User: What chemical problem does this site on a LuxR-family regulatory protein from Sphingomonadaceae pose for an antibody Fv?

Advisor: It combines a polar, acid-rich N-terminal stretch with helices bearing both hydrophobic and charged side chains. A binder has to cover the greasy patches while giving buried polar groups partners to replace water. The structures here are computer models, and every binding effect is a prediction drawn from them, not a measurement.

User: Here are the sequences, numbered sequentially along each chain rather than by an antibody scheme.

Target: MDDPSHDPINQLTPRELETLRAIALGLSAKEVAKLLNIAPRTVERHIDHIRLKTRTRNRSHMVAFAIANGLV

Starting design: VH: QVQLQQPGSELVRPGASVKLSCKASGYTLTRGFIHWVKQRPGQGLEWIGNIIALFDETNYNEKFKRKATLTVDTSSNTAYMELSSLTSEDSAVYFCTVNNLAYWGQGTSVTVSS VL: DVVMTQTPLSLPVSLGDQASISCRSSQSLLYNGVMAALHWYLQKPGQSPKLLIYKVSNRASGVPDRFSGSGSGTDFTLKISRVEAEDLGVYFCSQGFRKTATFGGGTKLEIK

Here is the predicted structure of the unmutated complex.
């Protein structure tokens, strides 16, 4: 539980990681949907799952999380 | 449980190339940056660069752009670094490290000898 | 790029002494309330770096509680409350801010 491999960043799926990185690079949900060739509703689901797993409250907090964990 | 297996040593001739491996267990290399680090005897740590297969992205320290080439074989969960045009300045221990620098391999000692 | 400045370069001690090692970053590692990964390692001669403290203050599994990390922003400290012979070696810090990495220059902990 205090093992670095259990950090929230390591619990994200590949699609959630792609979504989080794109958000942290400044893309809107619609832009992420186009980039990943998925529906906007699916992007919103990924965002919800990211926030739950990382305990981040909003977009700004998600961006800070990504930067702090070396994703971008 | 995270382990990074690296060969212990490599002896190579000047001007040759060497490809160093880093096989991971307990960690899936596709999803994270794998960093490579150089340490010459009695010296500190130099970041060479990193690679992440998920984003098809590599990033290099400017000093190593023409020296090192990083790849990942996702099917074998193994990262590679190729060092080219070896000189005595390349004699060092080379580490791989993952999970944002939390877990380190044991290092490969490369000796460039004429 | 973030530069990590580590002091002192050499720290001679007697066994049982308290030791204190500092890392200072050229940029704040605190971004919008989230601390970047700042880690501390011990490297013994002929060995790979071994993680001691991750994310400023969390002891890695198996690390004795005489080791502690603290700090915020640009200033970070590793303390050893009572140095033992097994603690000798080179200590360094790292930061993984964004997707690159940089390291402190190292501190050699050695017997007087």
């Amino acid at each position: 539980m205090d093992d670095p491999s259990h950090d929230p960043i390591n619990q994200l799926t590949p699609r959630e990681l792609e979504t989080l990185r794109a958000i942290a690079l400044g893309l809107s949900a619609k832009e992420v949907a186009k980039l990943l060739n998925i529906a906007p509703r699916t992007v919103e689901r990924h965002i919800d799952h990211i926030r739950l797993k990382t305990r981040t409250r909003n977009r700004s907090h998600m961006v800070a999380f990504a930067i702090a964990n070396g994703l971008v | 449980q995270v382990q990074l297996q690296q060969p212990g040593s490599e002896l190579v001739r000047p001007g040759a190339s060497v490809k160093l491996s880093c096989k991971a267990s307990g960690y899936t290399l596709t999803r994270g940056f794998i960093h490579w680090v150089k340490q010459r005897p009695g010296q500190g740590l130099e970041w060479i660069g990193n690679i992440i297969a998920l984003f098809d992205e590599t990033n290099y320290n400017e000093k190593f752009k023409r020296k090192a080439t990083l790849t990942v074989d996702t099917s074998s969960n193994t990262a590679y670094m190729e060092l080219s045009s070896l000189t005595s300045e390349d004699s060092a221990v080379y580490f791989c490290t993952v999970n944002n620098l939390a877990y380190w391999g044991q290092g490969t000692s490369v000796t460039v000898s004429s | 790029d973030v530069v990590m400045t580590q002091t002192p370069l050499s720290l001679p001690v007697s066994l049982g002494d308290q030791a204190s090692i500092s890392c200072r970053s050229s940029q704040s590692l605190l971004y919008n309330g989230v601390m970047a990964a700042l880690h501390w390692y011990l490297q013994k001669p002929g060995q790979s770096p071994k993680l001691l403290i991750y994310k400023v203050s969390n002891r890695a599994s198996g690390v004795p509680d005489r080791f502690s990390g603290s700090g915020s922003g640009t200033d970070f400290t590793l303390k050893i409350s009572r140095v033992e012979a097994e603690d000798l070696g080179v200590y360094f810090c790292s930061q993984g801010f964004r997707k690159t990495a940089t390291f402190g220059g190292g501190t050699k902990l050695e017997i007087k």

Heavy-chain L54, in CDR-H2, packs against target P14, L17 and E18. Tell me if L54H compromises binding.

Advisor: It doesn't; predicted binding strengthens, and this becomes the working design. Histidine keeps all three contacts and hydrogen-bonds to E18, probably suiting a partly greasy, partly acidic patch. Heavy-chain Y27 and T28 also pick up target N10.

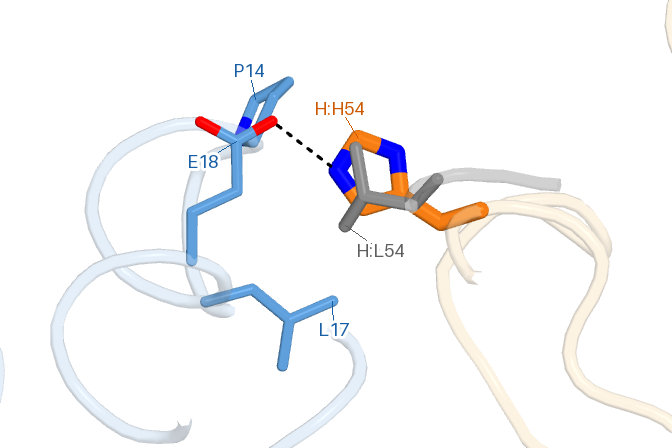
Heavy-chain L54H beside target P14, L17 and E18, with the old side chain gray, the new one orange and target residues blue. Dashes in these pictures mark polar contacts in a single prediction; the discussion ignores those that don't recur across predictions.

User: Heavy-chain A102, in CDR-H3, now has no steady target contact. Does A102I make the association less stable?

Advisor: Yes, far less stable in the model, so alanine stays. Isoleucine reaches target P4, but heavy-chain Y27 and T28 lose target N10. The added bulk may push CDR-H1 out of position.

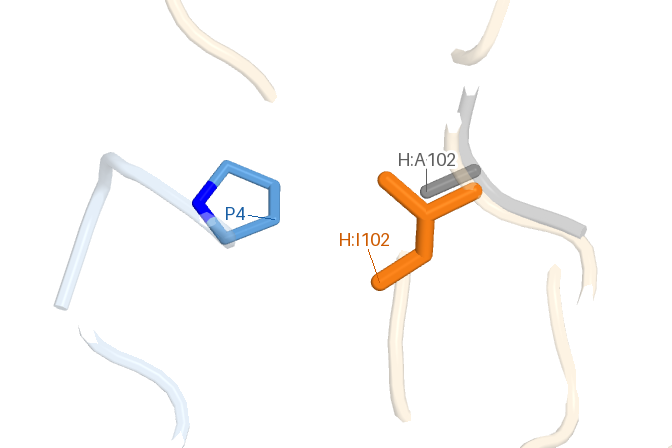
Heavy-chain A102I near target P4, with the old binder laid onto the new pose.

User: Heavy-chain F55 lies against target L17, E18 and R21, and heavy-chain N99 against target D7. Light-chain G96, in CDR-L3, grazes target A68. Does heavy-chain F55L + N99T + light-chain G96Y compromise binding relative to the working design?

Advisor: Yes, it is predicted to, and the candidate is dropped. The pose shifts: leucine loses L17, threonine meets target N10, and tyrosine rests on target N69 and G70, hydrogen-bonding to the G70 backbone. Reduced helix coverage may matter, but no substitution can be singled out.

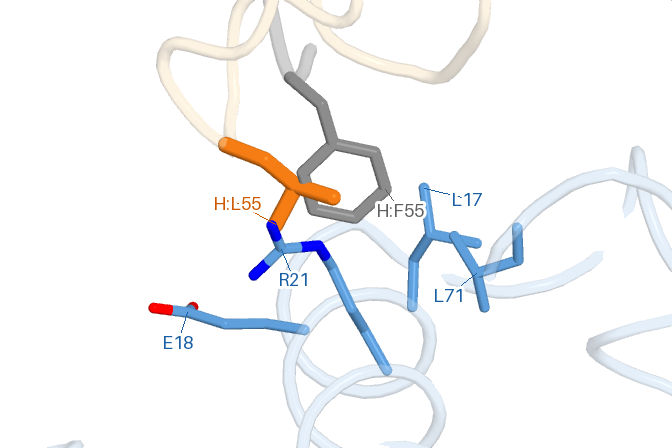
Heavy-chain F55L with target L17, E18, R21 and L71.

User: Heavy-chain F33 touches target G70, and light-chain F97 target A68. Light-chain R98 rests on target I67 and pairs backbones with A68 and G70. Tell me if heavy-chain F33Y + light-chain F97T + R98K compromises binding.

Advisor: Yes, modelled binding is compromised, so none is kept. Tyrosine moves to target L71, threonine only brushes I67 and G70, and lysine makes one backbone pairing, with I67. Together they seem to loosen the hold on the target's C-terminal end.

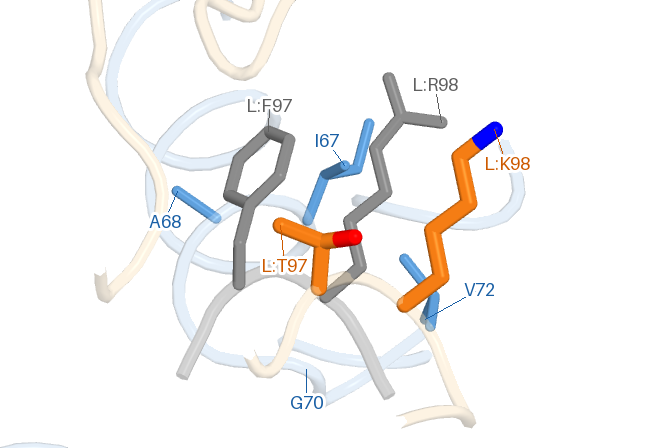
Light-chain F97T + R98K with target I67, A68, G70 and V72.

User: Heavy-chain G32, in CDR-H1, skims target N10, while heavy-chain F55 covers target L17, E18 and R21. Does G32P + F55M make the association less stable?

Advisor: Yes, computed stability falls, and the working design stands. Methionine keeps the same partners and proline reaches L17, but heavy-chain Y27 and T28 lose N10. Proline may distort the loop, or methionine may fit less snugly than a flat ring.

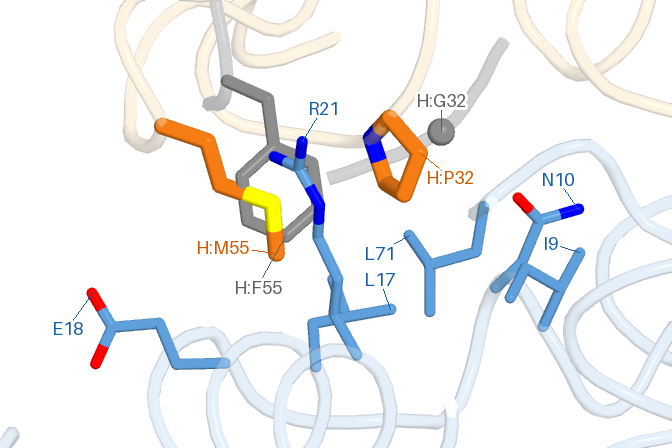
Heavy-chain G32P + F55M with target I9, N10, L17, E18, R21 and L71.

User: Heavy-chain N99, in CDR-H3, sits against target D7. Does N99H alone compromise binding relative to the working design?

Advisor: Yes, the prediction is weaker, so asparagine stays. Histidine contacts target S5 and hydrogen-bonds to target N10, leaving D7, while heavy-chain R31 loses target L17. That trade may cost more than the new hydrogen bond repays.

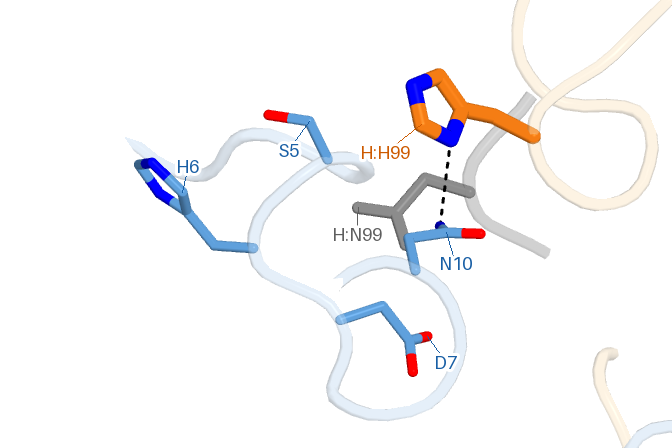
Heavy-chain N99H with target S5, H6, D7 and N10.

User: Light-chain N32, in CDR-L1, has only glancing contact with target A64, as does light-chain G96 with target A68. Tell me if N32G + G96R compromises binding.

Advisor: It doesn't; it is predicted to strengthen it, and both enter the working design. Glycine just brushes target H61 and A64. Arginine hydrogen-bonds to the backbone of target N69, and heavy-chain N100 also bonds to N69. Arginine plausibly satisfies an exposed carbonyl at the helix end, though this pair can't apportion credit.

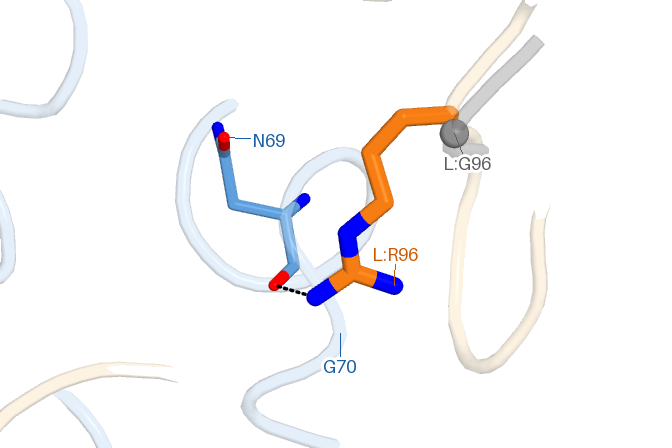
Light-chain G96R with target N69 and G70.

User: Heavy-chain H54 hydrogen-bonds to target E18, and light-chain R96 to the target N69 backbone. Does heavy-chain H54L + light-chain R96G make the association less stable?

Advisor: Yes, predicted stability drops sharply, so both reversions are discarded. Leucine still packs on target P14, L17 and E18, but both hydrogen bonds vanish, as does the one from heavy-chain N100 to N69. Packing alone apparently can't replace these polar anchors.

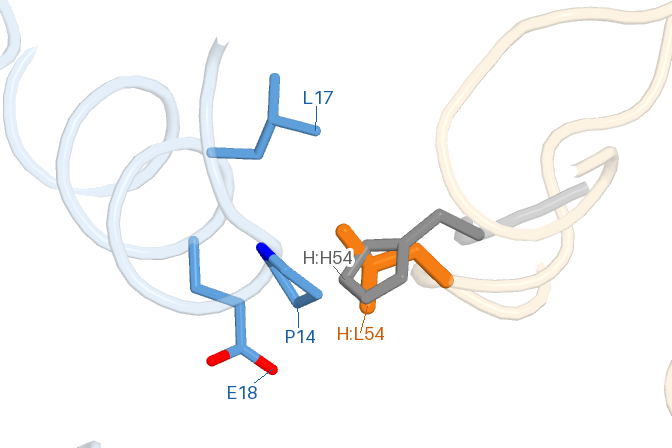
Heavy-chain H54L with target P14, L17 and E18.

User: Take light-chain R96 alone, with its bond to the target N69 backbone. Does R96K compromise binding relative to the working design?

Advisor: Yes, modelled binding weakens, and arginine stays. Lysine keeps the charge and the same hydrogen bond, so the contacts don't explain the loss. Arginine's broader, flat guanidinium group may simply fit better.

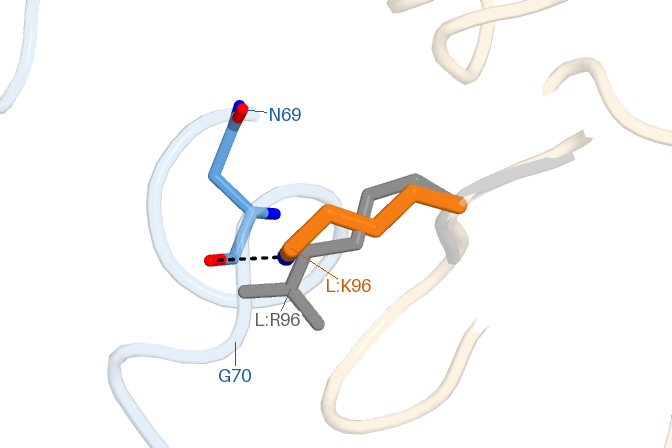
Light-chain R96K with target N69 and G70.

User: Light-chain F97, in CDR-L3, leans on target A68. Tell me if F97I compromises binding.

Advisor: No, predicted binding is about the same, and the working design is unchanged. Isoleucine only grazes target I67 and A68, while light-chain R98 switches its backbone pairing from A68 to I67. The loop seems able to adjust without the ring.

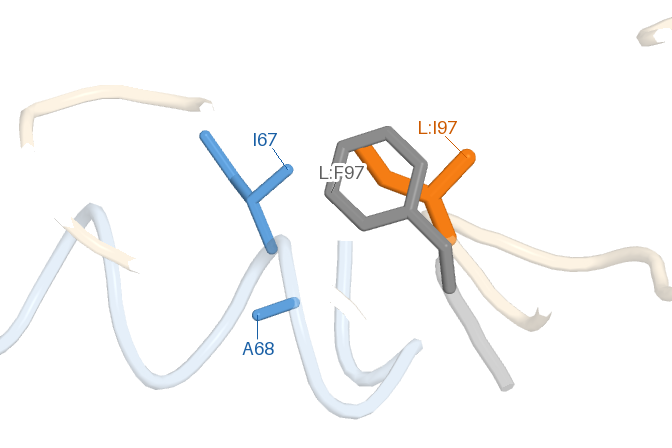
Light-chain F97I with target I67 and A68.

User: Light-chain Y54, in the framework, contacts target H6, and light-chain R96 bonds to the target N69 backbone. Does Y54N + R96Y make the association less stable?

Advisor: Yes, much less stable by prediction, so neither is kept. Asparagine touches target P4, while the new tyrosine lies on target N69 and G70 and bonds to the G70 backbone instead. Heavy-chain Y27 and T28 lose target N10. Either the lost framework ring or the lost arginine could be responsible.

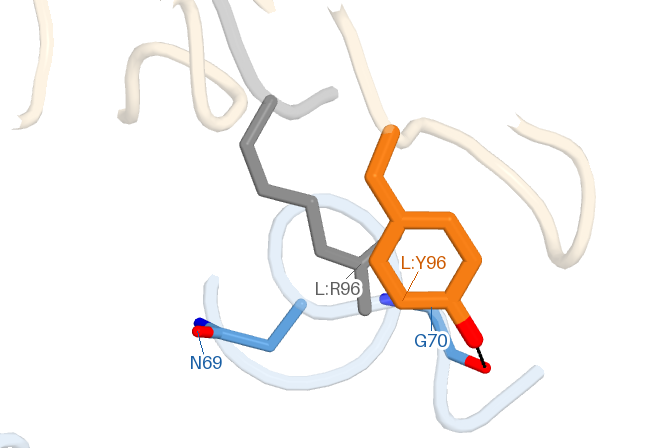
Light-chain R96Y with target N69 and G70.

User: Heavy-chain H54 and light-chain R96 still hold target E18 and N69, and heavy-chain A102 has no steady partner. Does heavy-chain H54L + A102S + light-chain R96G compromise binding relative to the working design?

Advisor: Yes, severely in the model, and the candidate is set aside. Serine reaches target P4, but leucine loses E18 altogether and glycine merely skims target A68. The two reversions already fare badly without serine, so they probably suffice to explain this.

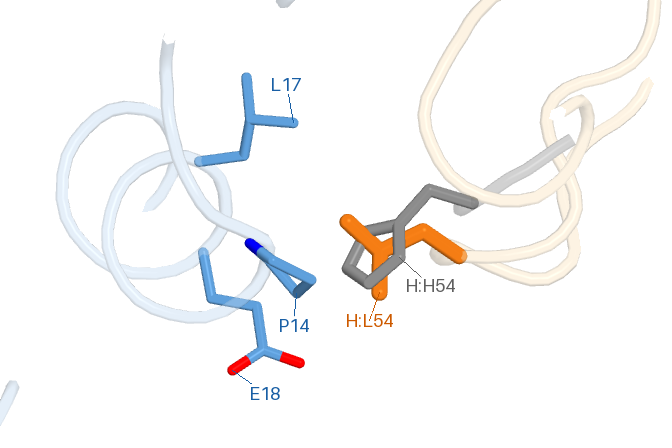
Heavy-chain H54L with target P14, L17 and E18.

User: Heavy-chain G32 brushes target N10, heavy-chain Y103 in CDR-H3 brushes target D2, D3 and P4, and light-chain M35 makes no steady contact. Tell me if heavy-chain G32S + Y103F + light-chain M35P compromises binding.

Advisor: It doesn't; computed binding strengthens, and all three join the working design. Serine hydrogen-bonds to target D7 and to both side chain and backbone of N10. Phenylalanine settles on target S5, while proline has no steady contact. A small hydroxyl plausibly suits this polar stretch, but its share isn't isolated.

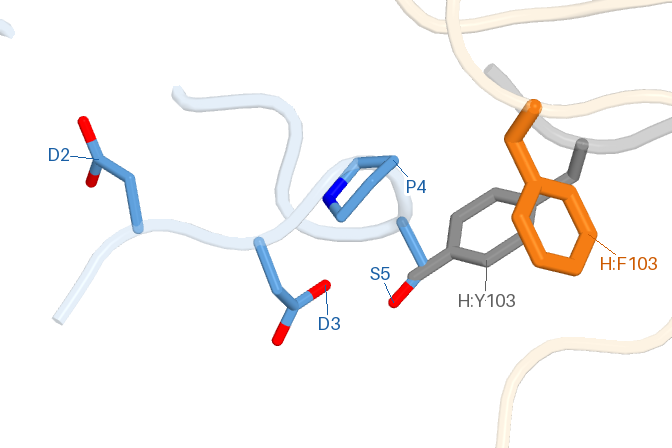
Heavy-chain Y103F with target D2, D3, P4 and S5.

User: Heavy-chain A102 now rests on target P4, while heavy-chain H54 and light-chain R96 keep their bonds to target E18 and N69. Does heavy-chain H54I + A102H + light-chain R96L make the association less stable?

Advisor: Yes, the modelled association is far less stable, so none carries forward. Isoleucine touches target P14 and E18 without a hydrogen bond, histidine grazes target P4 and D7, and leucine grazes target A68 through G70. Losing two polar anchors while enlarging position 102 is a likely explanation.

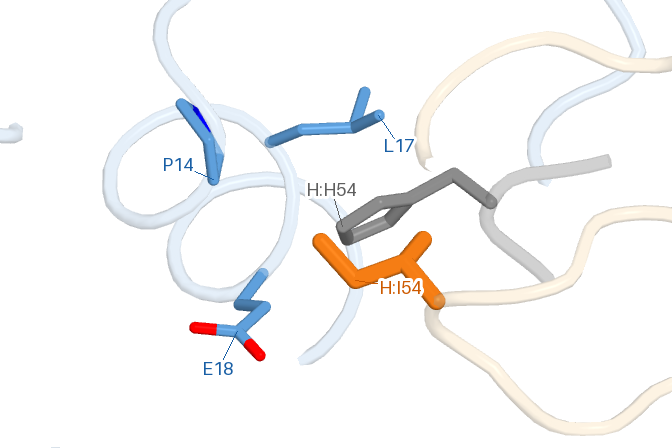
Heavy-chain H54I with target P14, L17 and E18.

User: Heavy-chain H54 contacts target P14, L17 and E18, and heavy-chain F103 target S5. Does H54I + F103Y compromise binding relative to the working design?

Advisor: Yes, predicted binding weakens, and both are dropped. Isoleucine retains only P14. Tyrosine hydrogen-bonds to target D3 and the S5 backbone, but heavy-chain Y27 loses target D7. The new bonds apparently don't offset the losses, though the two substitutions can't be separated.

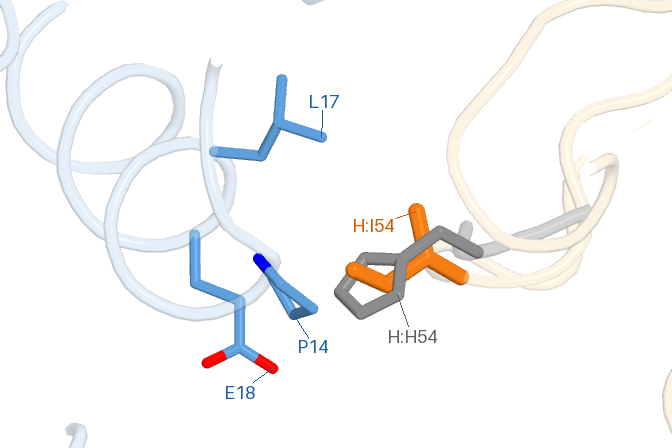
Heavy-chain H54I with target P14, L17 and E18.

User: Which design comes out best overall?

Advisor: The one carrying heavy-chain G32S + L54H + Y103F and light-chain N32G + M35P + G96R. It is predicted to bind far better than the start, with a confidently modelled interface.

Final design: VH: QVQLQQPGSELVRPGASVKLSCKASGYTLTRSFIHWVKQRPGQGLEWIGNIIAHFDETNYNEKFKRKATLTVDTSSNTAYMELSSLTSEDSAVYFCTVNNLAFWGQGTSVTVSS VL: DVVMTQTPLSLPVSLGDQASISCRSSQSLLYGGVPAALHWYLQKPGQSPKLLIYKVSNRASGVPDRFSGSGSGTDFTLKISRVEAEDLGVYFCSQRFRKTATFGGGTKLEIK

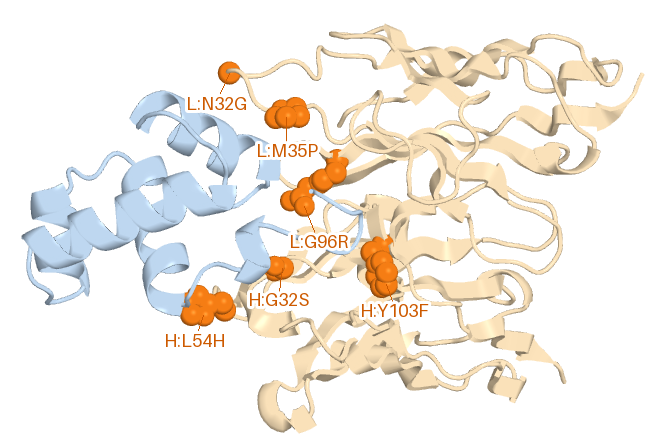
The whole final complex, with the target pale blue, the binder pale orange and side chains that differ from the start as orange spheres.

User: What does this target want from a binder?

Advisor: The predictions favor polar anchors surrounded by packing. Heavy-chain 54 suits histidine, which covers target P14 and L17 while bonding to E18, with aromatic heavy-chain F55 alongside. Light-chain 96 suits arginine, reaching the target N69 backbone, while light-chain Y31 and V34 cover the target helix from A64 to A68. Target D7 and N10 are met by heavy-chain Y27, T28 and a small hydroxyl at 32, and target P4 and S5 by light-chain Y54 and heavy-chain A102 and F103. Light-chain 97 tolerates isoleucine.

The predictions argue against bulk at heavy-chain 102, histidine at heavy-chain 99, aliphatic side chains at heavy-chain 54 and even lysine at light-chain 96. They also disfavor gaining a local contact at the cost of CDR-H1's hold on target N10.